Client: A phenylalanine on a helix near the target's N-terminus has several nanobody side chains gathered around it. The target is a regulator from Photobacterium, with this sequence: MRTNLTQNYIFRKFVCGLSKEDAAALCFKSVTTVTRWDKGSPIPPECKRLMRIYKGMELASINPKWKGWRIDHGELTNEAGISLKPEQILMGYALMEINSENERVLKTKIIQTARMLRNLP

The starting nanobody is: QVQLQESGGGLVQAGGSLRLSCTTSGFISSNSIYSWFRQAPGEEREFVGAIYVGNGNTDYADSVKGRFTISRDNAKNTFYLQMNSLKTEDTAVYYCAKVKDINKYLKSEEDLYWGQGTQVTVSS

In silico complex, binder last:
């Protein structure tokens, strides 16, 4: 099988979508250095992190509630395969903030019922 | 287990065009690479091009760059290889393939799932 697809080349070109020039600029390295990475030389850990940050793959940082969330193809995606467009996020936020009176009452009843069920012998 | 099925191969005159299809089974992960390879008689399989599903990024072998285009139908489990300005040296069996683990080097055919292949013959 004849191909030059290395793990580093796949990561840079396909996964991150970075040209050699953009990766070099992002990482404060030469294009020659990036070429060596594509051929198999190890990418420094700090450079890999910069490239992942560029791709939006580091949304969680140290926050465990965001673990597994990333921006992929312009959408906010999690490990369960849920993908949200910005418009869907904004619509969801608006619905949560405006809440109809019936929805607020229903949410309150659900919470009260759950607490009551938790306390049953 | 991934199942891949190519179609659309055939005989075409030099300078002509042909579109190959690759239908895959099951869910297509956004973190996956689907590729096209080709094999002429007596030669090893050679890379033609690939697409990363998550962002649509593509790359091509120099021998086909500018003439071949990979695309995907988002509503279907189907990838396409559009081949334009075909030459007699493009004659080969064309394979659709999926990279098993994108975190590893592609060293051998065992690193991919393969379709059965479709014959493309370009006559002068």
């Amino acid at each position: 099988m004849r191909t030059n697809l290395t793990q580093n080349y796949i990561f840079r070109k396909f996964v991150c979508g970075l040209s050699k020039e953009d990766a070099a600029a992002l990482c404060f390295k030469s294009v020659t250095t990036v070429t060596r990475w594509d051929k198999g030389s190890p990418i420094p850990p700090e450079c890999k992190r910069l490239m992942r940050i560029y791709k939006g793959m580091e949304l969680a940082s140290i926050n465990p509630k965001w673990k597994g969330w990333r921006i992929d193809h312009g959408e906010l995606t999690n490990e369960a395969g849920i993908s949200l467009k910005p418009e869907q996020i904004l619509m969801g936020y608006a619905l949560m903030e405006i809440n109809s009176e019936n929805e607020r009452v229903l949410k309150t009843k659900i919470i009260q019922t759950a607490r009551m069920l938790r306390n049953l012998p | 287990q991934v199942q891949l099925q190519e179609s659309g191969g055939g005989l075409v005159q030099a300078g002509g065009s042909l579109r190959l299809s690759c239908t895959t089974s099951g869910f297509i992960s956004s973190n996956s690479i689907y590729s096209w390879f080709r094999q002429a008689p007596g030669e090893e399989r050679e890379f033609v091009g690939a697409i990363y599903v998550g962002n649509g990024n593509t790359d091509y072998a120099d021998s086909v760059k500018g003439r071949f285009t990979i695309s995907r139908d988002n509503a279907k489990n189907t990838f396409y290889l559009q081949m334009n300005s075909l030459k007699t040296e493009d004659t080969a069996v064309y394979y659709c393939a999926k990279v098993k683990d994108i975190n590893k080097y592609l060293k051998s055919e065992e690193d991919l799932y393969w379709g059965q292949g479709t014959q493309v013959t370009v006559s002068s």

Consultant: That is target Phe14, numbering each chain sequentially rather than by an antibody scheme. The binder's CDR1 and CDR2 meet it, while the framework and CDR3 lie along the target's N-terminal stretch. Every structure and outcome here is computed, not measured.

Client: Binder Ala50, in CDR2, rests against target Phe14. What's the verdict on Ala50Val?

Consultant: Detrimental, by prediction. The complex can't be modelled with confidence, so there are no new contacts to read. The space beside the ring probably fits a methyl group but not a branched side chain.

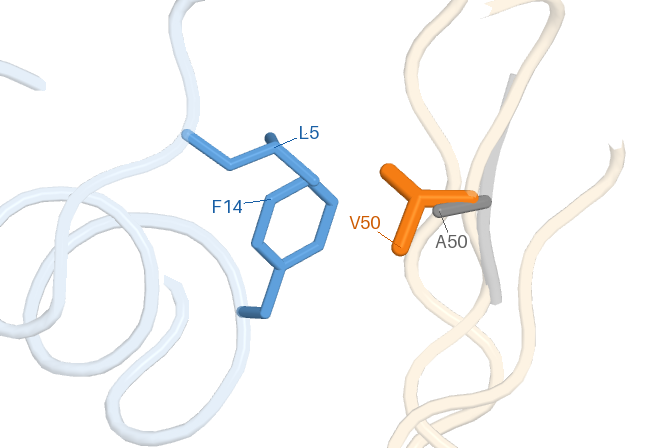
Ala50Val beside target Leu5 and Phe14, with the old side chain gray, the new one orange and target residues blue. Each close-up shows one of several predicted models, with close polar atoms joined by dashes; the description keeps to bonds found in a majority of the models.

Client: In CDR2, Gly54 grazes target Asp72 and His73, while Asp59 hydrogen-bonds to target Tyr9 and lies against Lys13 and Phe14. Say we engineer in Gly54Thr and Asp59Tyr. Gain, loss or no real change?

Consultant: A large predicted loss, with no reliable binding mode. Replacing a small hydrogen-bonding acid with a bulky ring is the likelier cause, though this design can't separate the two mutations.

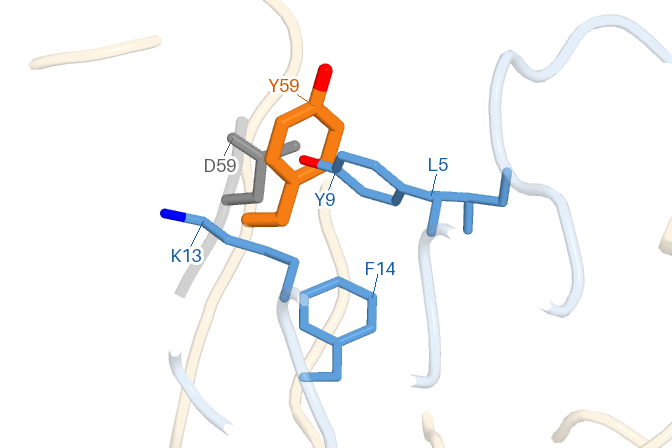
Asp59Tyr with target Leu5, Tyr9, Lys13 and Phe14.

Client: Ile33, in CDR1, contacts target Ile10 and Phe14. Does Ile33Tyr make this a weaker binder?

Consultant: Yes, it's expected to be weaker, and its placement becomes uncertain. Tyrosine may be too long or too polar for that hydrophobic face of the helix.

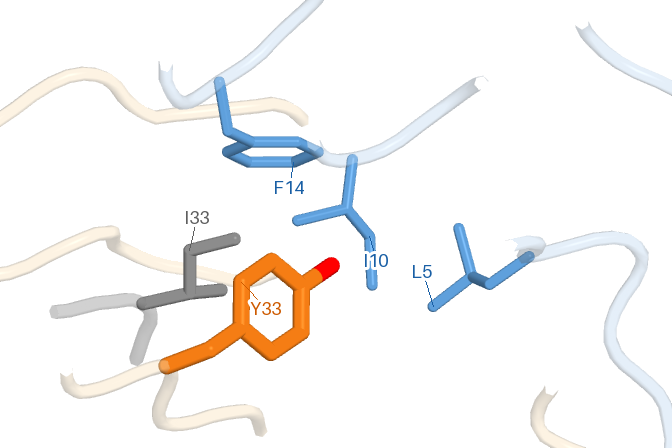
Ile33Tyr with target Leu5, Ile10 and Phe14.

Client: Tyr105, in CDR3, leans on target Thr6. Any binding penalty from Tyr105Phe?

Consultant: None predicted, and no bonus either. Phenylalanine keeps the contact with Thr6, which suggests that the tyrosine hydroxyl contributes little.

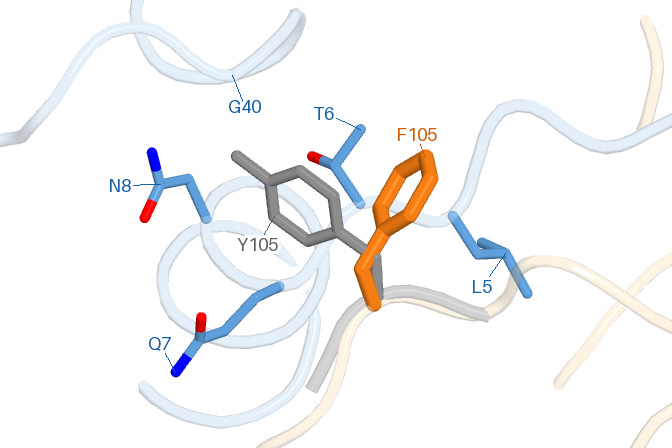
Tyr105Phe with target Leu5, Thr6, Gln7 and Asn8.

Client: Binder Asn55 hydrogen-bonds to the backbone of target Phe14 and Val15, and its own backbone bonds to target His73. Asn55Leu: good idea or bad idea?

Consultant: Bad idea; predicted binding drops, and the starting design remains the current lead. No dependable pose emerges. Leucine is similar in size but lacks the amide, so it presumably leaves those target backbone groups without a partner.

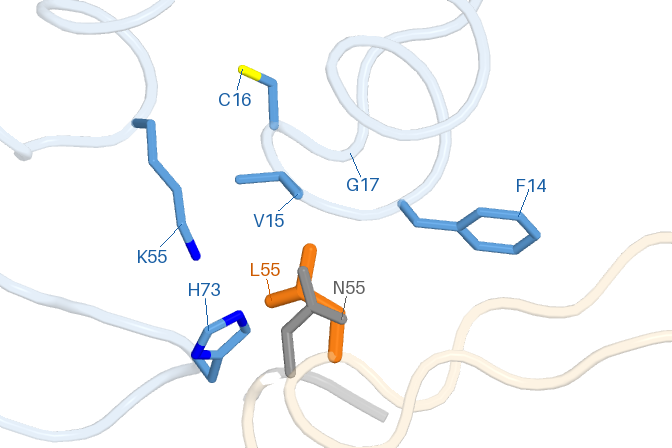
Asn55Leu with nearby target residues, including Phe14, Val15 and His73.

Client: Binder Ile33 sits on target Ile10 and Phe14, and binder Thr58 only brushes target Lys13 and Phe14. What's the verdict on Ile33Leu with Thr58Tyr?

Consultant: Beneficial in the predictions, so both carry forward in the current lead. Leu33 keeps the same partners, Tyr58 stays peripheral, and binder Leu106 now reaches target Ile10. Leucine's shape may suit the helix better at position 33, but neither mutation can take the credit alone.

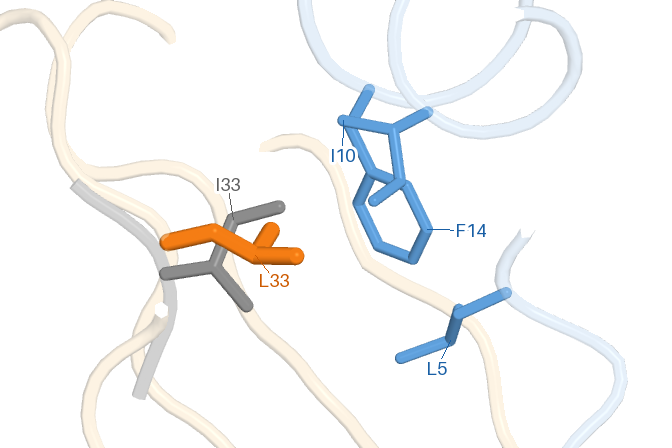
Ile33Leu with target Leu5, Ile10 and Phe14.

Client: So Leu106, in CDR3, touches target Leu5 and Ile10. Does Leu106Val weaken binding?

Consultant: No, it's predicted to strengthen it, and this becomes the current lead. Val106 stays against Leu5 and adds a backbone-to-backbone hydrogen bond with it. Binder Tyr105 also meets Leu5, and its backbone bonds to target Gln7, replacing a bond from binder Asn103. The shorter side chain probably lets the two main chains draw closer.

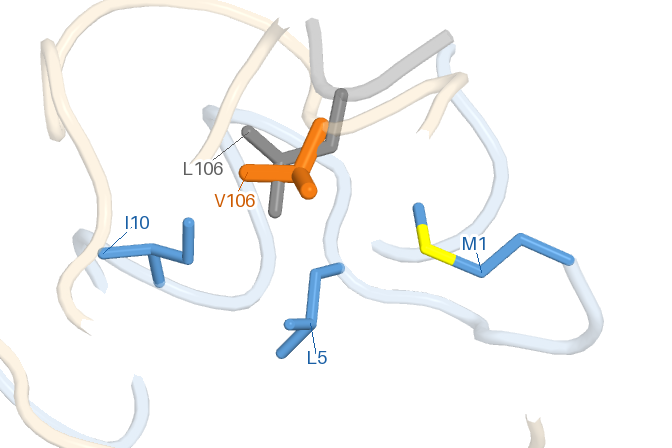
Leu106Val with target Met1, Leu5 and Ile10.

Client: Binder Leu33 contacts target Ile10 and Phe14, while binder Gly54 now has no consistent partner. Say we introduce Leu33Ile and Gly54Tyr. Gain, loss or no real change?

Consultant: A predicted loss. Ile33 keeps both partners, and Tyr54 lies against target Arg70 and Asp72, hydrogen-bonding to each, but binder Tyr105 loses its backbone bond to target Gln7. Added contacts evidently don't guarantee a better design. A poorer fit at position 33 is plausible, though not isolated here.

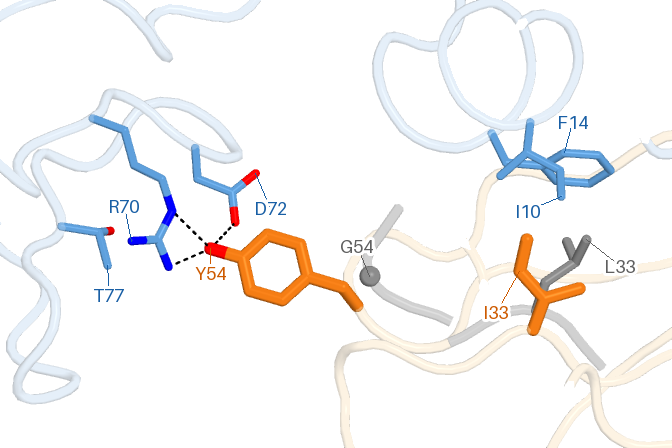
Leu33Ile and Gly54Tyr with target Ile10, Phe14, Arg70 and Asp72.

Client: The current lead keeps Leu33 against target Ile10 and Phe14, and Asn55 bonded to the target backbone at Phe14 and Val15. Any penalty from Leu33Tyr plus Asn55Asp?

Consultant: Yes, a large computed penalty, and no trustworthy model of the complex. Tyrosine at 33 is already unfavorable alone. Aspartate probably compounds that, since it can't donate hydrogen bonds to backbone carbonyls as asparagine can.

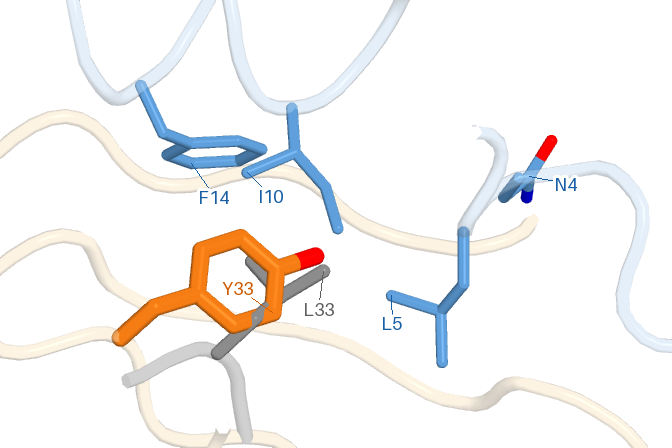
Leu33Tyr with target Asn4, Leu5, Ile10 and Phe14.

Client: Binder Val106 holds target Leu5 through packing and a backbone bond, and binder Lys107 skims target Met1. Val106Leu with Lys107Trp: good idea or bad?

Consultant: Bad; modelled binding drops sharply. Trp107 settles on target Leu5 and Ile10, while Leu106 has no stable contact. Binder Ile102 and Asn103 pick up target Ile10 and Gln7 respectively, but binder Tyr105 lets go of Leu5 and Gln7, and binder Glu43 loses a salt bridge to target Arg2. The loop seems to rearrange at the expense of its backbone pairing, and either mutation could contribute.

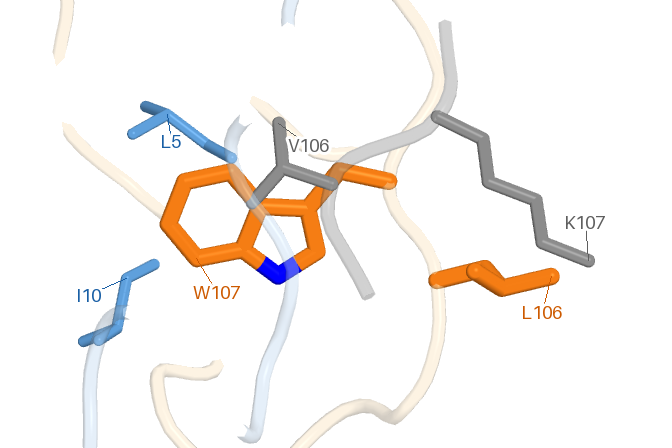
Val106Leu and Lys107Trp with target Leu5 and Ile10, the old binder overlaid on the new pose.

Client: Binder Gly54 makes no lasting contact with the target. What's the verdict on Gly54Leu?

Consultant: Neutral, as predicted binding goes. Leu54 only just reaches target Asp72 and His73, so this position appears to have room but offer little reward. Binder Tyr105's backbone bond to target Gln7 disappears too, suggesting that it isn't decisive.

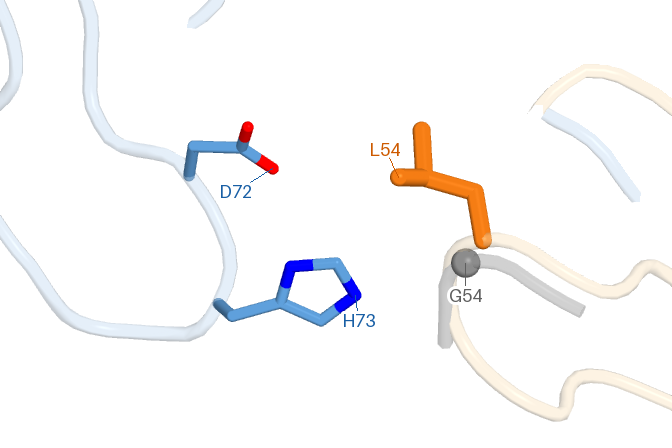
Gly54Leu with target Asp72 and His73.

Client: Binder Asp59 hydrogen-bonds to target Tyr9 and nestles among Tyr9, Lys13 and Phe14. Say we make Asp59Tyr alone. Gain, loss or no real change?

Consultant: A large loss in expected binding, with no convincing docked arrangement. This mutation is therefore damaging even without Gly54Thr. Aspartate likely suits the spot because it is compact, accepts a hydrogen bond and puts negative charge near Lys13.

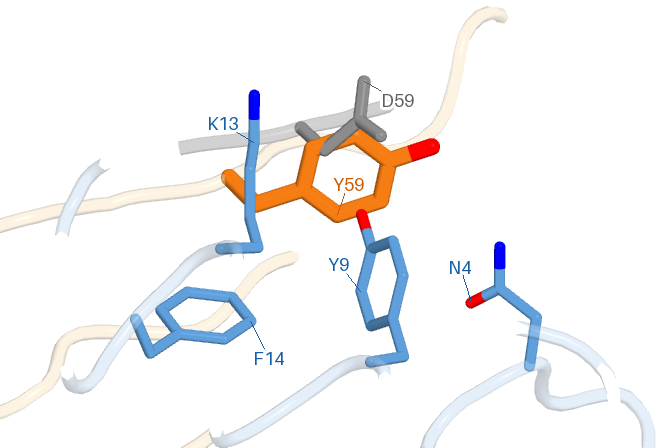
Asp59Tyr with target Asn4, Tyr9, Lys13 and Phe14.

Client: In the current lead, Tyr105 touches target Leu5 and Thr6, and its backbone bonds to Gln7. Does Tyr105Leu give a weaker binder?

Consultant: Yes, weaker by prediction. Leu105 retains only the Thr6 contact. A branched hydrophobic side chain may sit less well than a flat ring along this partly polar stretch.

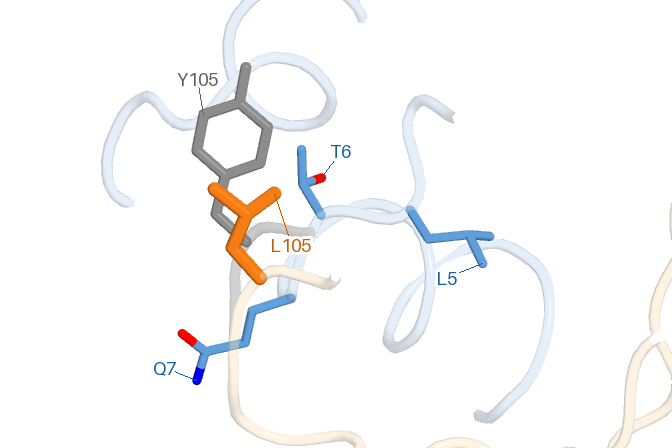
Tyr105Leu with target Leu5, Thr6 and Gln7.

Client: Ser108, in CDR3, has only glancing contact with target Met1. Any penalty from Ser108Asp?

Consultant: None is computed, nor any bonus. Asp108 is just as marginal to Met1, so its charge probably stays out in solvent.

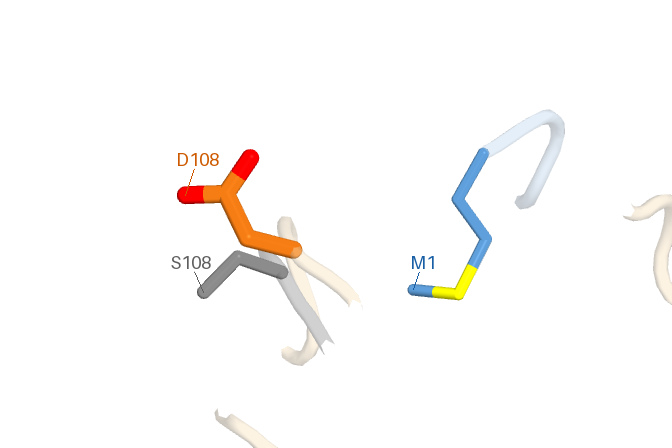
Ser108Asp with target Met1.

Client: Next door, binder Glu109 presses against target Met1. Glu109Asp: good idea or bad?

Consultant: Neither, really. Predicted binding holds steady. The shorter acid scarcely reaches Met1, which implies that this contact matters little, perhaps because other binder residues also surround the methionine.

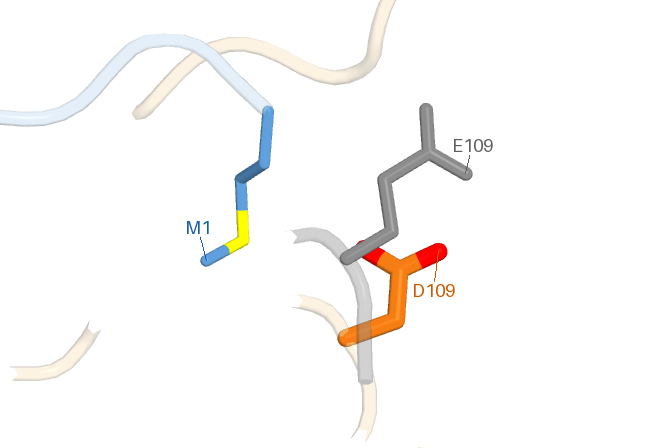
Glu109Asp with target Met1.

Client: Back to binder Ser108, at the fringe of target Met1. What's the verdict on Ser108Asn?

Consultant: Predicted to be neutral, so the Leu106Val design remains the current lead. Asn108 hardly touches Met1, and binder Tyr105's backbone bond to target Gln7 again drops out without apparent cost. Position 108 seems to tolerate small polar residues, charged or not.

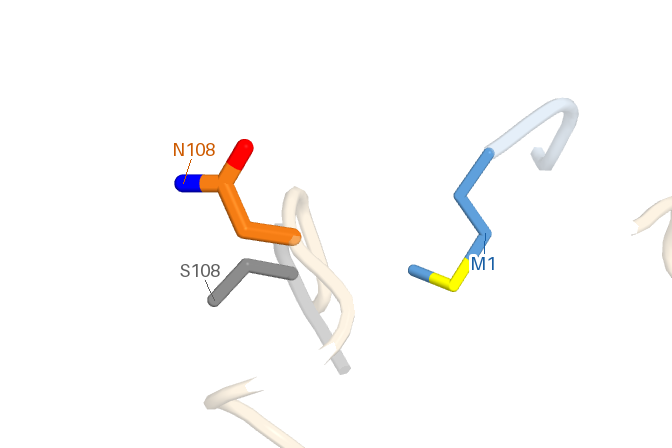
Ser108Asn with target Met1.

Client: Binder Tyr105 still lies on target Leu5 and Thr6, with that backbone bond to Gln7. Say we engineer in Tyr105Asp. Gain, loss or no real change?

Consultant: A predicted gain, making this the current lead. Asp105 keeps the Thr6 contact and hydrogen-bonds to the backbone of Gln7, while binder Ile102 gains contact with target Ile10. Gln7 lies at the start of a helix, where exposed backbone NH groups favor a carboxylate. Aspartate may cap that helix, which tyrosine, phenylalanine and leucine are ill suited to do.

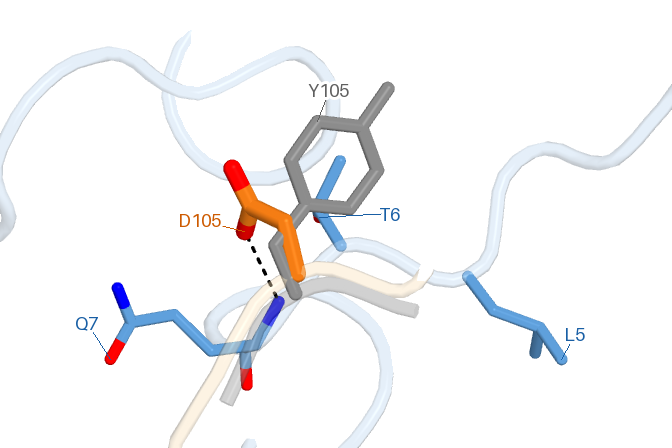
Tyr105Asp with target Leu5, Thr6 and Gln7.

Client: Binder Lys104 grazes target Gln7, and binder Asp105 engages target Thr6 and the Gln7 backbone. Do Lys104Asp and Asp105Tyr together weaken binding?

Consultant: Yes, it's modelled as far weaker. Tyr105 touches only Thr6 and Asp104 remains at the edge of Gln7; a new backbone bond from binder Gly54 to target His73 doesn't compensate. The acid apparently needs to be at 105, though replacing Lys104 may carry its own cost.

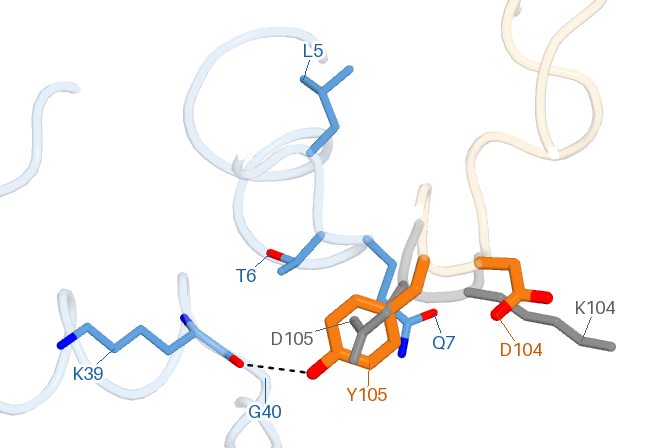
Lys104Asp and Asp105Tyr with target Leu5, Thr6, Gln7, Lys39 and Gly40.

Client: Which design comes out best overall?

Consultant: The one carrying Ile33Leu, Thr58Tyr, Tyr105Asp and Leu106Val. Its predicted binding is far better than the starting design's, and its interface is modelled with moderate confidence. The sequence is: QVQLQESGGGLVQAGGSLRLSCTTSGFISSNSLYSWFRQAPGEEREFVGAIYVGNGNYDYADSVKGRFTISRDNAKNTFYLQMNSLKTEDTAVYYCAKVKDINKDVKSEEDLYWGQGTQVTVSS

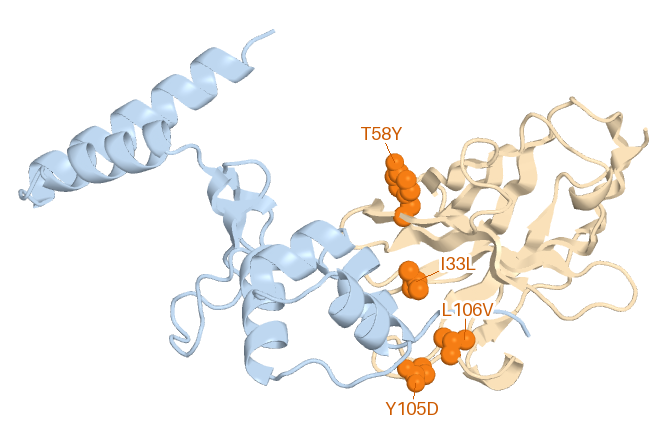
The whole final complex, with the target pale blue, the binder pale orange and side chains that differ from the start as orange spheres.

Client: What does this target want from a binder, then?

Consultant: Around target Phe14, the predictions favor a close fit from modest side chains. That means binder Ala50 and an aliphatic residue at 33, probably leucine, with Tyr52 and Asn57 alongside. They also favor keeping Asn55 to bond with the target backbone and Asp59 to bond with target Tyr9.

Along target Leu5 to Gln7, they favor short CDR3 residues that engage the main chain: aspartate at 105 and valine at 106. The binder's framework holds the target's first residues through Phe37, Glu44 to Phe47 and Trp114, including a salt bridge from Glu46 to target Arg2, although no design tests those positions.

The predictions argue against tyrosine at binder positions 33 or 59, valine at 50, and leucine at 55, 105 or 106. Positions 108 and 109 accept the small polar replacements tried, and building outward from 54 brings no predicted benefit in these designs. On this surface, snug packing and well-placed hydrogen bonds are expected to do more than added bulk.